Mutational analysis of a minibinder against a DUF222 domain-containing protein

The target is a DUF222 domain-containing protein from Burkholderiaceae.

Target sequence: MGNLDDMRHVRAAAALAANAEDASIWRWFALLLEERRIRWCCNGERWLVSVDNRHVATDSSFDKAIRMARGRCA

Starting binder sequence: SSPKFKFYSEEDAKLALNRIKESKEALKDQSNKDQKNQLKRFFIKMFKAIEEELEDEEGEIFKKVLKEVKEFIKELKEELKQ

Folding the sequences together gives this model.
Amino acid sequence: MGNLDDMRHVRAAAALAANAEDASIWRWFALLLEERRIRWCCNGERWLVSVDNRHVATDSSFDKAIRMARGRCA
Amino acid sequence: SSPKFKFYSEEDAKLALNRIKESKEALKDQSNKDQKNQLKRFFIKMFKAIEEELEDEEGEIFKKVLKEVKEFIKELKEELKQ
């Protein structure tokens, strides 16, 4: 009965759960990239994200900006 | 039935390679280390999700793309370590 095997399974399950959340964002993001519908730039301080030529999110964190953009386009 | 599973067609695999190229360009455009690291961390998460979906696919193009994705993730992780 391997404690290390249990910890590997726990880490794999946690990675799958985190990847599932990120996969949801990734599939949305990848679809829009493939269709050339999402753009972003940084003005030195903040990330500006646009979807379908409309500004939908601004945040100092890229991850937050993308998550905000998805929430406003869903 | 219609081809509703085109997320990982050969065309999608080729686009994933283009996404690596675009990610590298976005990183080159950032001079701020913190902003670069934010992009690197996001790209690692994104490409790890692609890696997981590609591992189940059969075919030479998918294997080639998987290799490129794994290498890009490795490069980004190394860059984050400095």

All structures, and all gains, losses or neutral effects described here, are computational estimates rather than measurements.

(1) The first candidate carries E22L+Q38E. In the starting binder, Glu22 grazes target Leu33, and Gln38 hydrogen-bonds to the target backbone at Ser60 and Phe62. Modeling suggests a large gain in affinity, and the candidate becomes the current lead. In a shifted pose, Leu22 rests against target Leu33 and Glu34, while Glu38 lies against target Trp47 and Phe62, hydrogen-bonding to the former and to the backbone of the latter. Binder Asn18 gains a hydrogen bond to target Glu34, which is no longer near the like-charged binder Asp12. Better packing, hydrogen bonding and reduced repulsion may all contribute, but the two mutations' effects cannot be separated.

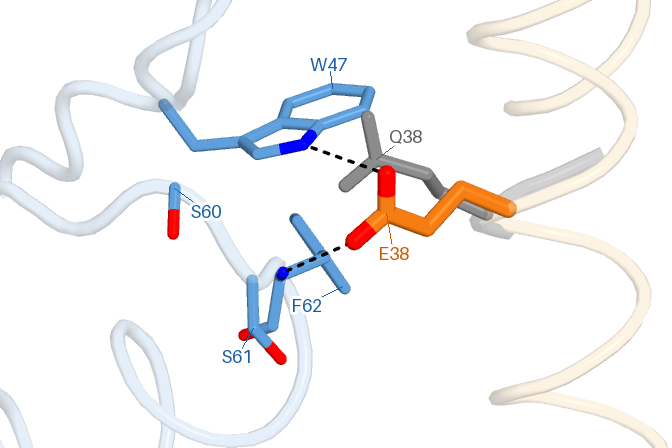
Q38E near target Trp47, Ser60 and Phe62 (blue), with the old side chain gray, the new one orange and the old binder superposed on the new pose. Each close-up shows one of several predicted models, with close polar atoms joined by dashes; a bond that most other predictions lack is treated as absent in the text.

(2) E38D+F42I shortens the binder glutamate that bonds to target Trp47 and Phe62, and replaces a ring contacting target Trp26, Phe29, Phe62, Asp63 and Ile66. The modeled complex appears far less stable than the current lead, which is retained. No reliable pose emerges. Aspartate may be too short to keep the hydrogen bonds, and isoleucine may cover the aromatic patch poorly.

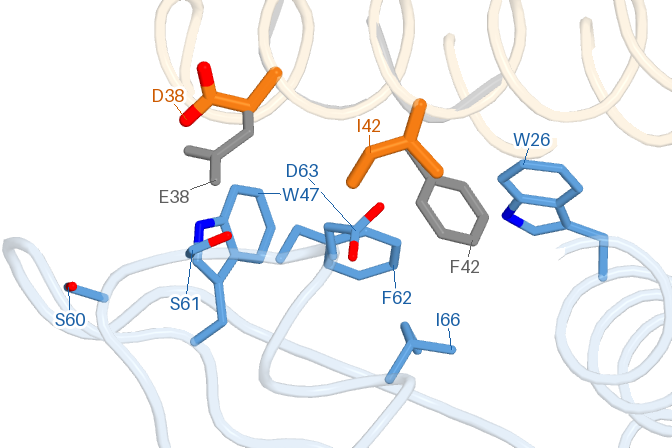
E38D+F42I superposed on the earlier pose, with target Trp26, Trp47, Phe62, Asp63 and Ile66.

(3) Q35W+M46L alters binder Gln35, which touches target Cys42 and Trp47, and binder Met46, which touches target Trp26 and Phe29. In silico, this looks like a large downgrade. Trp35 keeps the same partners, but Leu46 reaches only Trp26. Binder Gln30 and Leu39 lose contact with target Trp47, and Gln30 loses its hydrogen bond to target Trp40, perhaps because the bulky indole displaces its neighbors.

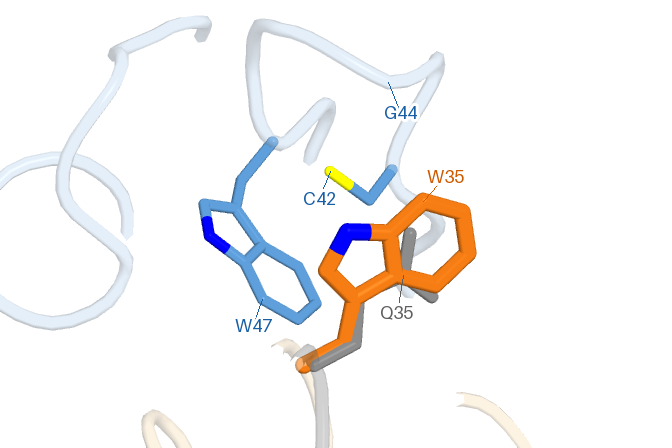
Q35W beside target Cys42, Gly44 and Trp47.

(4) Y8F+E38N changes binder Tyr8, a loop residue resting on target Arg27, and binder Glu38, the partner of target Trp47 and Phe62. The binder is predicted to lose much of its affinity. It cannot be placed with confidence. The shorter, neutral side chain at position 38 is a plausible cause, although loss of the tyrosine hydroxyl is not tested separately.

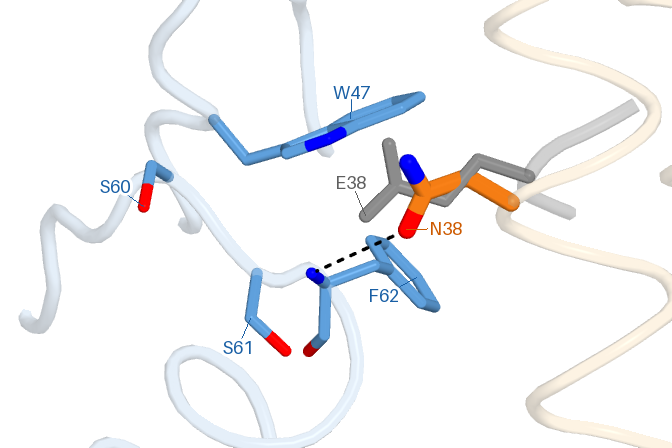
E38N beside target Trp47, Ser60, Ser61 and Phe62.

(5) R19E+F42W replaces binder Arg19, which contacts target Ala30, and binder Phe42, which sits among target Trp26, Phe29, Phe62, Asp63 and Ile66. The computed complex appears more stable than the current lead, and both mutations are carried forward. Glu19 keeps the Ala30 contact and also touches and hydrogen-bonds to target Trp26. Trp42 keeps the phenylalanine's partners and adds a hydrogen bond to target Asp63. Each mutation thus pairs an indole NH with a carboxylate across the interface, and either could account for the gain.

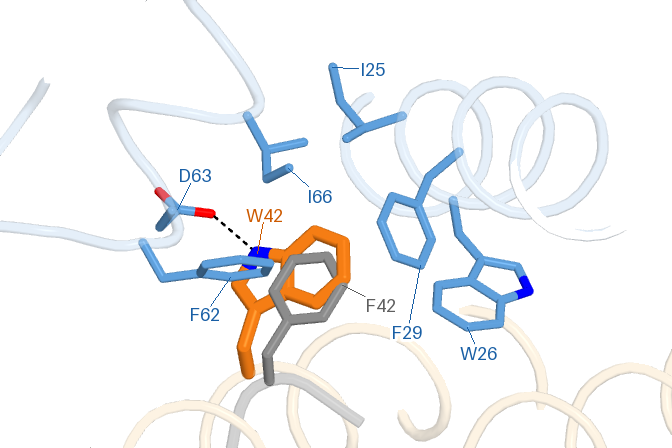
F42W among target Trp26, Phe29, Phe62, Asp63 and Ile66.

(6) F43W enlarges binder Phe43, which lies against target Trp26. Checked computationally, it looks like a downgrade. Trp43 contacts target Phe29 and Trp40 instead, and binder Leu39 regains contact with target Trp47. The larger ring may not fit beside Trp26, and the new contacts apparently do not compensate.

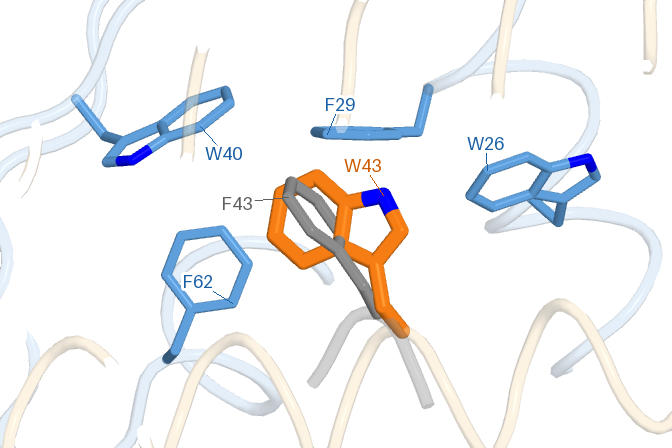
F43W with target Trp26, Phe29, Trp40 and Phe62.

(7) W42T+M46Y replaces binder Trp42, which spans the aromatic patch and bonds to target Asp63, and binder Met46, now against target Asp22 and Trp26. Modeling indicates a large loss of affinity. Thr42 reaches only target Phe62 and Asp63, while Tyr46 contacts target Asp22, Ile25 and Trp26 and takes over the hydrogen bond to Asp63. That bond probably cannot make up for the nonpolar surface lost at position 42.

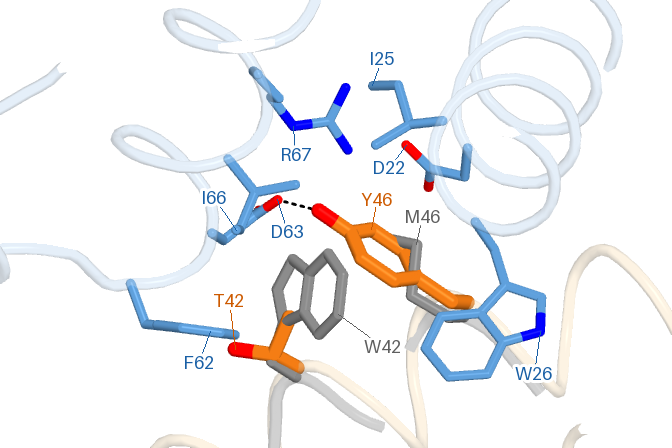
W42T+M46Y with target Asp22, Ile25, Trp26, Phe62, Asp63 and Ile66.

(8) E38W puts an indole in place of the binder carboxylate bonded to target Trp47 and the Phe62 backbone. The predicted complex is far less stable than the current lead. No dependable pose is found. Tryptophan is much bulkier and cannot accept those hydrogen bonds, and either property could explain the result.

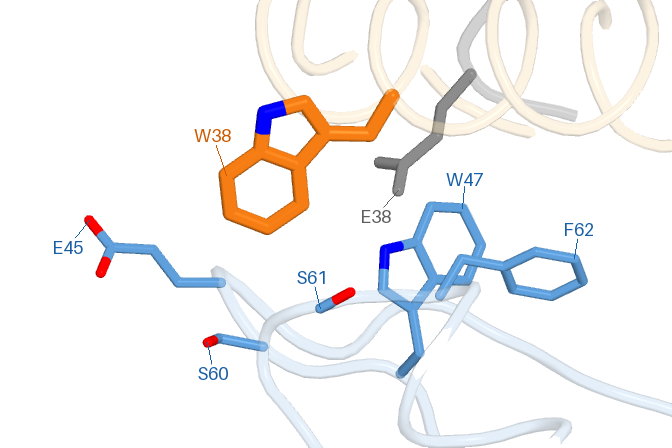
E38W beside target Glu45, Trp47, Ser60 and Phe62.

(9) Y8D+M46E introduces acids at binder Tyr8, now only brushing target Arg27, and binder Met46, which contacts target Asp22 and Trp26. In silico, the pair is a substantial step down. Asp8 makes no consistent contact. Glu46 still touches Trp26 but lies near target Asp22 and Asp63, making charge repulsion the likely penalty.

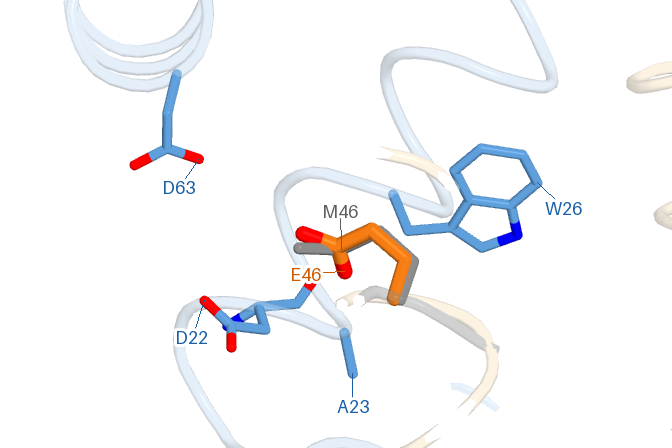
M46E with target Asp22, Trp26 and Asp63, the old binder superposed on the new pose.

(10) S23K+Q35N lengthens binder Ser23, in marginal contact with target Trp26, and shortens binder Gln35, which rests on target Cys42 and Trp47. Predicted affinity falls sharply. The binding geometry is uncertain, so contacts cannot show whether a crowded lysine or a shorter amide is responsible.

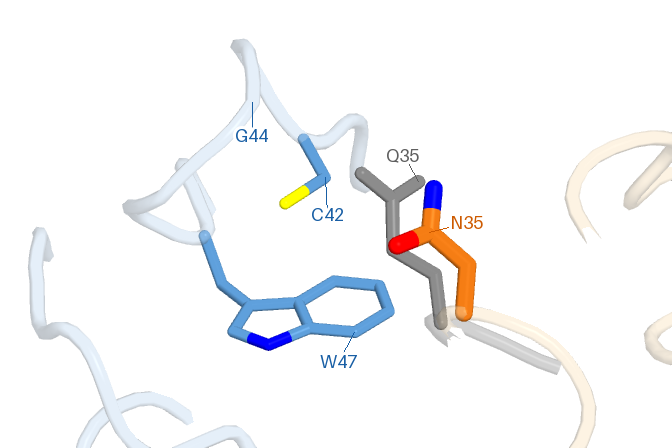
Q35N superposed on the earlier pose, with target Cys42, Gly44 and Trp47.

(11) E38L+E52D changes two binder glutamates: Glu38, hydrogen-bonded to target Trp47 and Phe62, and Glu52, hydrogen-bonded to target Asn19. The modeled complex appears much less stable than the current lead. Asp52 preserves its bond, whereas Leu38 keeps the packing but forms no hydrogen bonds. Binder Ala26 also parts from target Trp40. This suggests that nonpolar contact alone is insufficient at position 38.

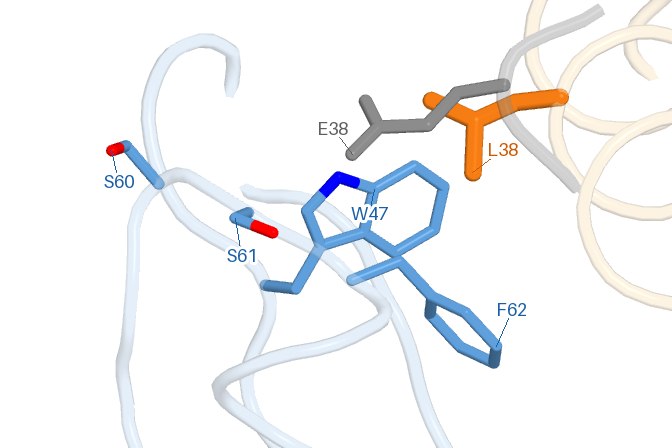
E38L beside target Trp47, Ser60, Ser61 and Phe62.

(12) S23K alone replaces the small binder serine at the edge of target Trp26. Computation marks it as a large downgrade. The pose is again unresolved, so this mutation suffices for a loss like that of candidate 10, and the effect of Q35N remains unknown. There may be no room here for a long, charged side chain.

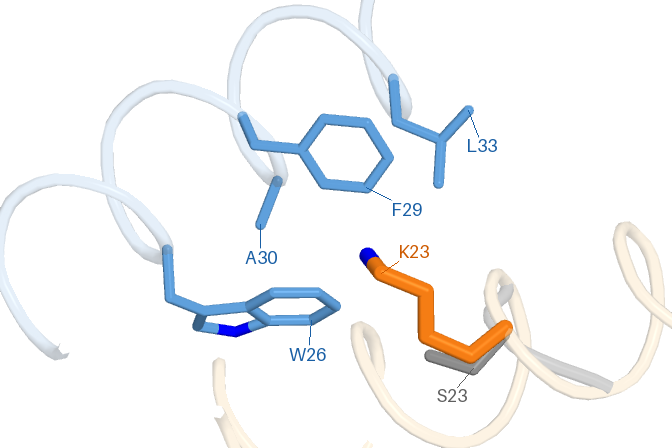
S23K superposed on the earlier pose, with target Trp26, Phe29, Ala30 and Leu33.

(13) M46Y+I50Q changes binder Met46 and Ile50, which both lie against target Trp26, with Met46 also touching target Asp22. Modeling points to a large drop in affinity. No trustworthy pose results. A rigid ring and a polar amide may disrupt the nonpolar packing around Trp26, although neither is tested alone.

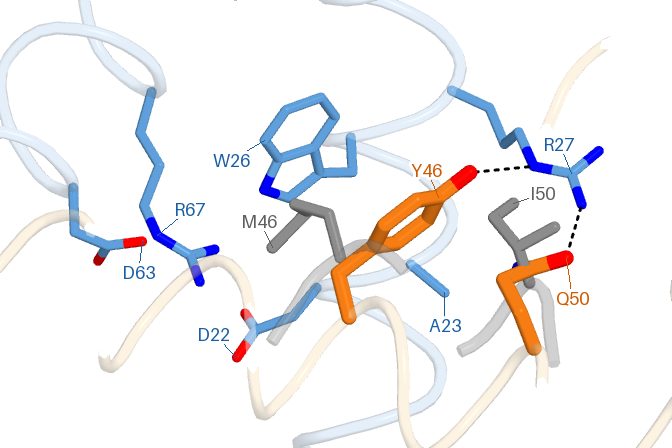
M46Y+I50Q with target Asp22, Ala23, Trp26, Arg27 and Asp63.

(14) E19Q+L39Y neutralizes binder Glu19, hydrogen-bonded to target Trp26, and enlarges binder Leu39, which contacts target Trp40 and Phe62. The complex is predicted to be far less stable than the current lead. Its arrangement is poorly defined. Glutamine may accept the hydrogen bond more weakly, or tyrosine may be too large for the leucine's place.

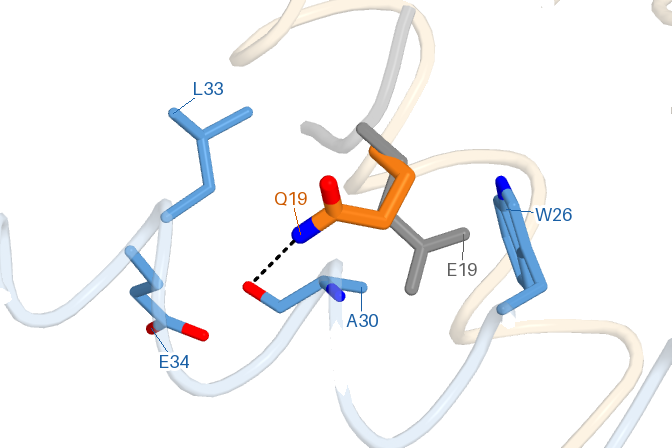
E19Q with target Trp26, Ala30, Leu33 and Glu34.

(15) E19Y replaces only binder Glu19, which touches target Ala30 and bonds to target Trp26. In silico, it looks like a major downgrade. Tyr19 contacts both residues but lacks the hydrogen bond, suggesting that a well-placed acceptor matters more here than added aromatic surface.

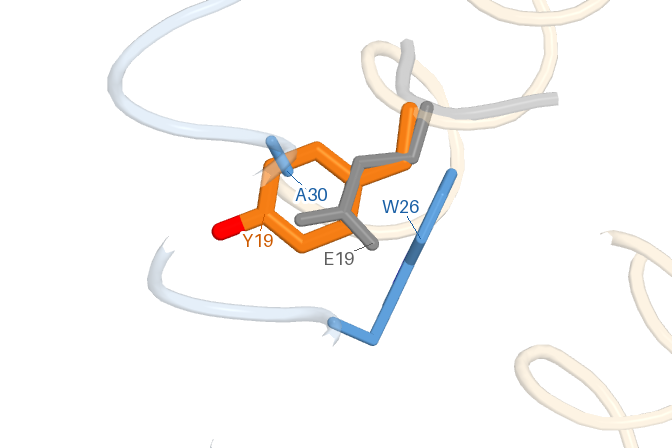
E19Y beside target Trp26 and Ala30.

(16) F47H+E53S alters binder Phe47, which lies against target Trp26, and binder Glu53, which forms a salt bridge with target Arg27. The modeled binder loses much of its affinity. His47 has no persistent contact, and Ser53 only skims target Ala23 and Arg27. The pose shifts, separating binder Glu19 from target Trp26 and Ala30. These losses probably outweigh new contacts with target Trp40, Gly44 and Trp47.

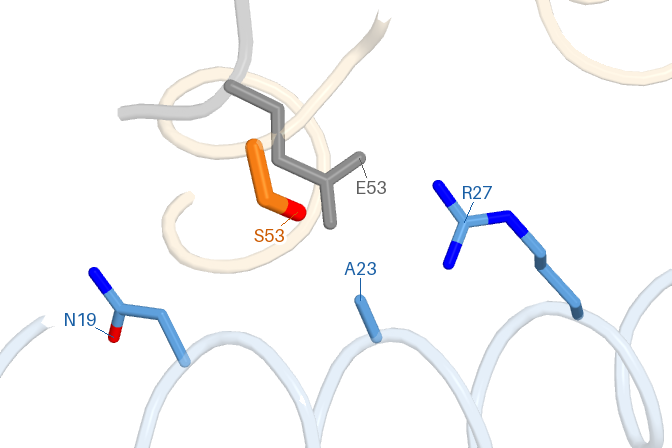
E53S with target Asn19, Ala23 and Arg27.

(17) N18R replaces binder Asn18, which hydrogen-bonds to target Glu34. The computed complex appears more stable than the current lead, and the mutation is kept. Arg18 forms a salt bridge with Glu34, so charge complementarity is the likely benefit. Hydrogen bonds also appear between binder Gln30 and target Trp40, and between the backbone of binder Ala49 and target Asn19.

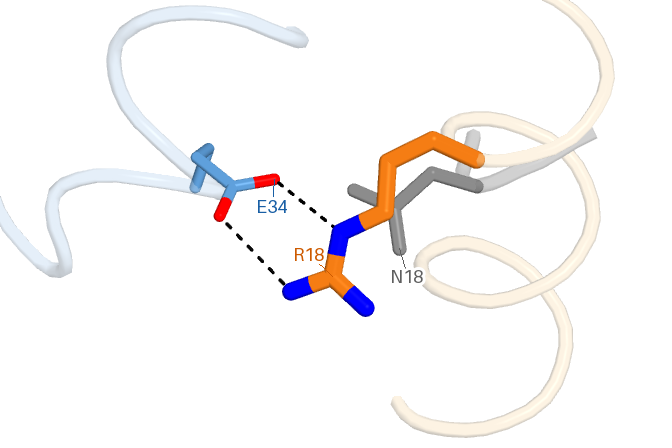
N18R beside target Glu34.

Candidate 17 is the best design overall. It carries N18R+R19E+E22L+Q38E+F42W, has a confidently modeled interface and is predicted to bind far better than the starting binder.

Final binder sequence: SSPKFKFYSEEDAKLALREIKLSKEALKDQSNKDQKNELKRWFIKMFKAIEEELEDEEGEIFKKVLKEVKEFIKELKEELKQ

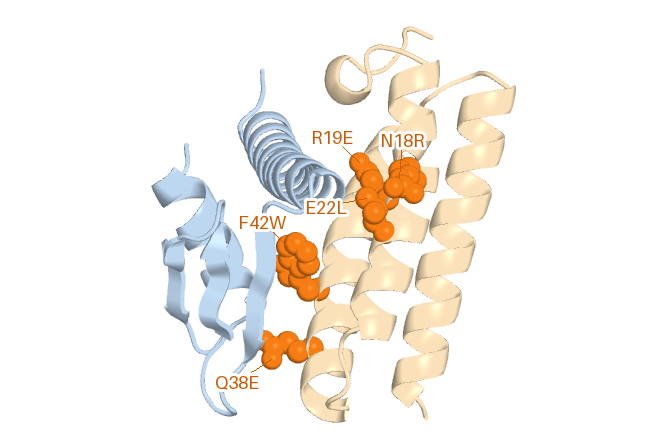
The final complex, with the target pale blue, the binder pale orange and side chains that differ from the start as orange spheres.

The predictions favor a binder that covers the target's aromatic residues while hydrogen-bonding to its tryptophans. On the binder's second helix, position 38 favors glutamate, which reaches target Trp47 and the Phe62 backbone; candidates with aspartate, asparagine, leucine or tryptophan there all fare far worse, although only tryptophan is tested alone. Position 42 favors a large aromatic residue, with tryptophan also bonding to target Asp63. Binder Phe43, Met46, Phe47 and Ile50 provide nonpolar packing around target Trp26, while binder Gln35 and Leu39 cover the region of target Trp40, Cys42, Trp47 and Phe62. On the first helix, the favored combination is Arg18 and Leu22 against target Glu34, Glu19 as an acceptor for target Trp26, and the small serine at position 23.

The predictions disfavor lysine at binder position 23, tyrosine at 19 and tryptophan at 43. With less certainty, because the evidence comes from paired mutations, they also disfavor an acid at binder position 46 near target Asp22 and Asp63, smaller side chains at 42, and polar replacements at 47 and 50.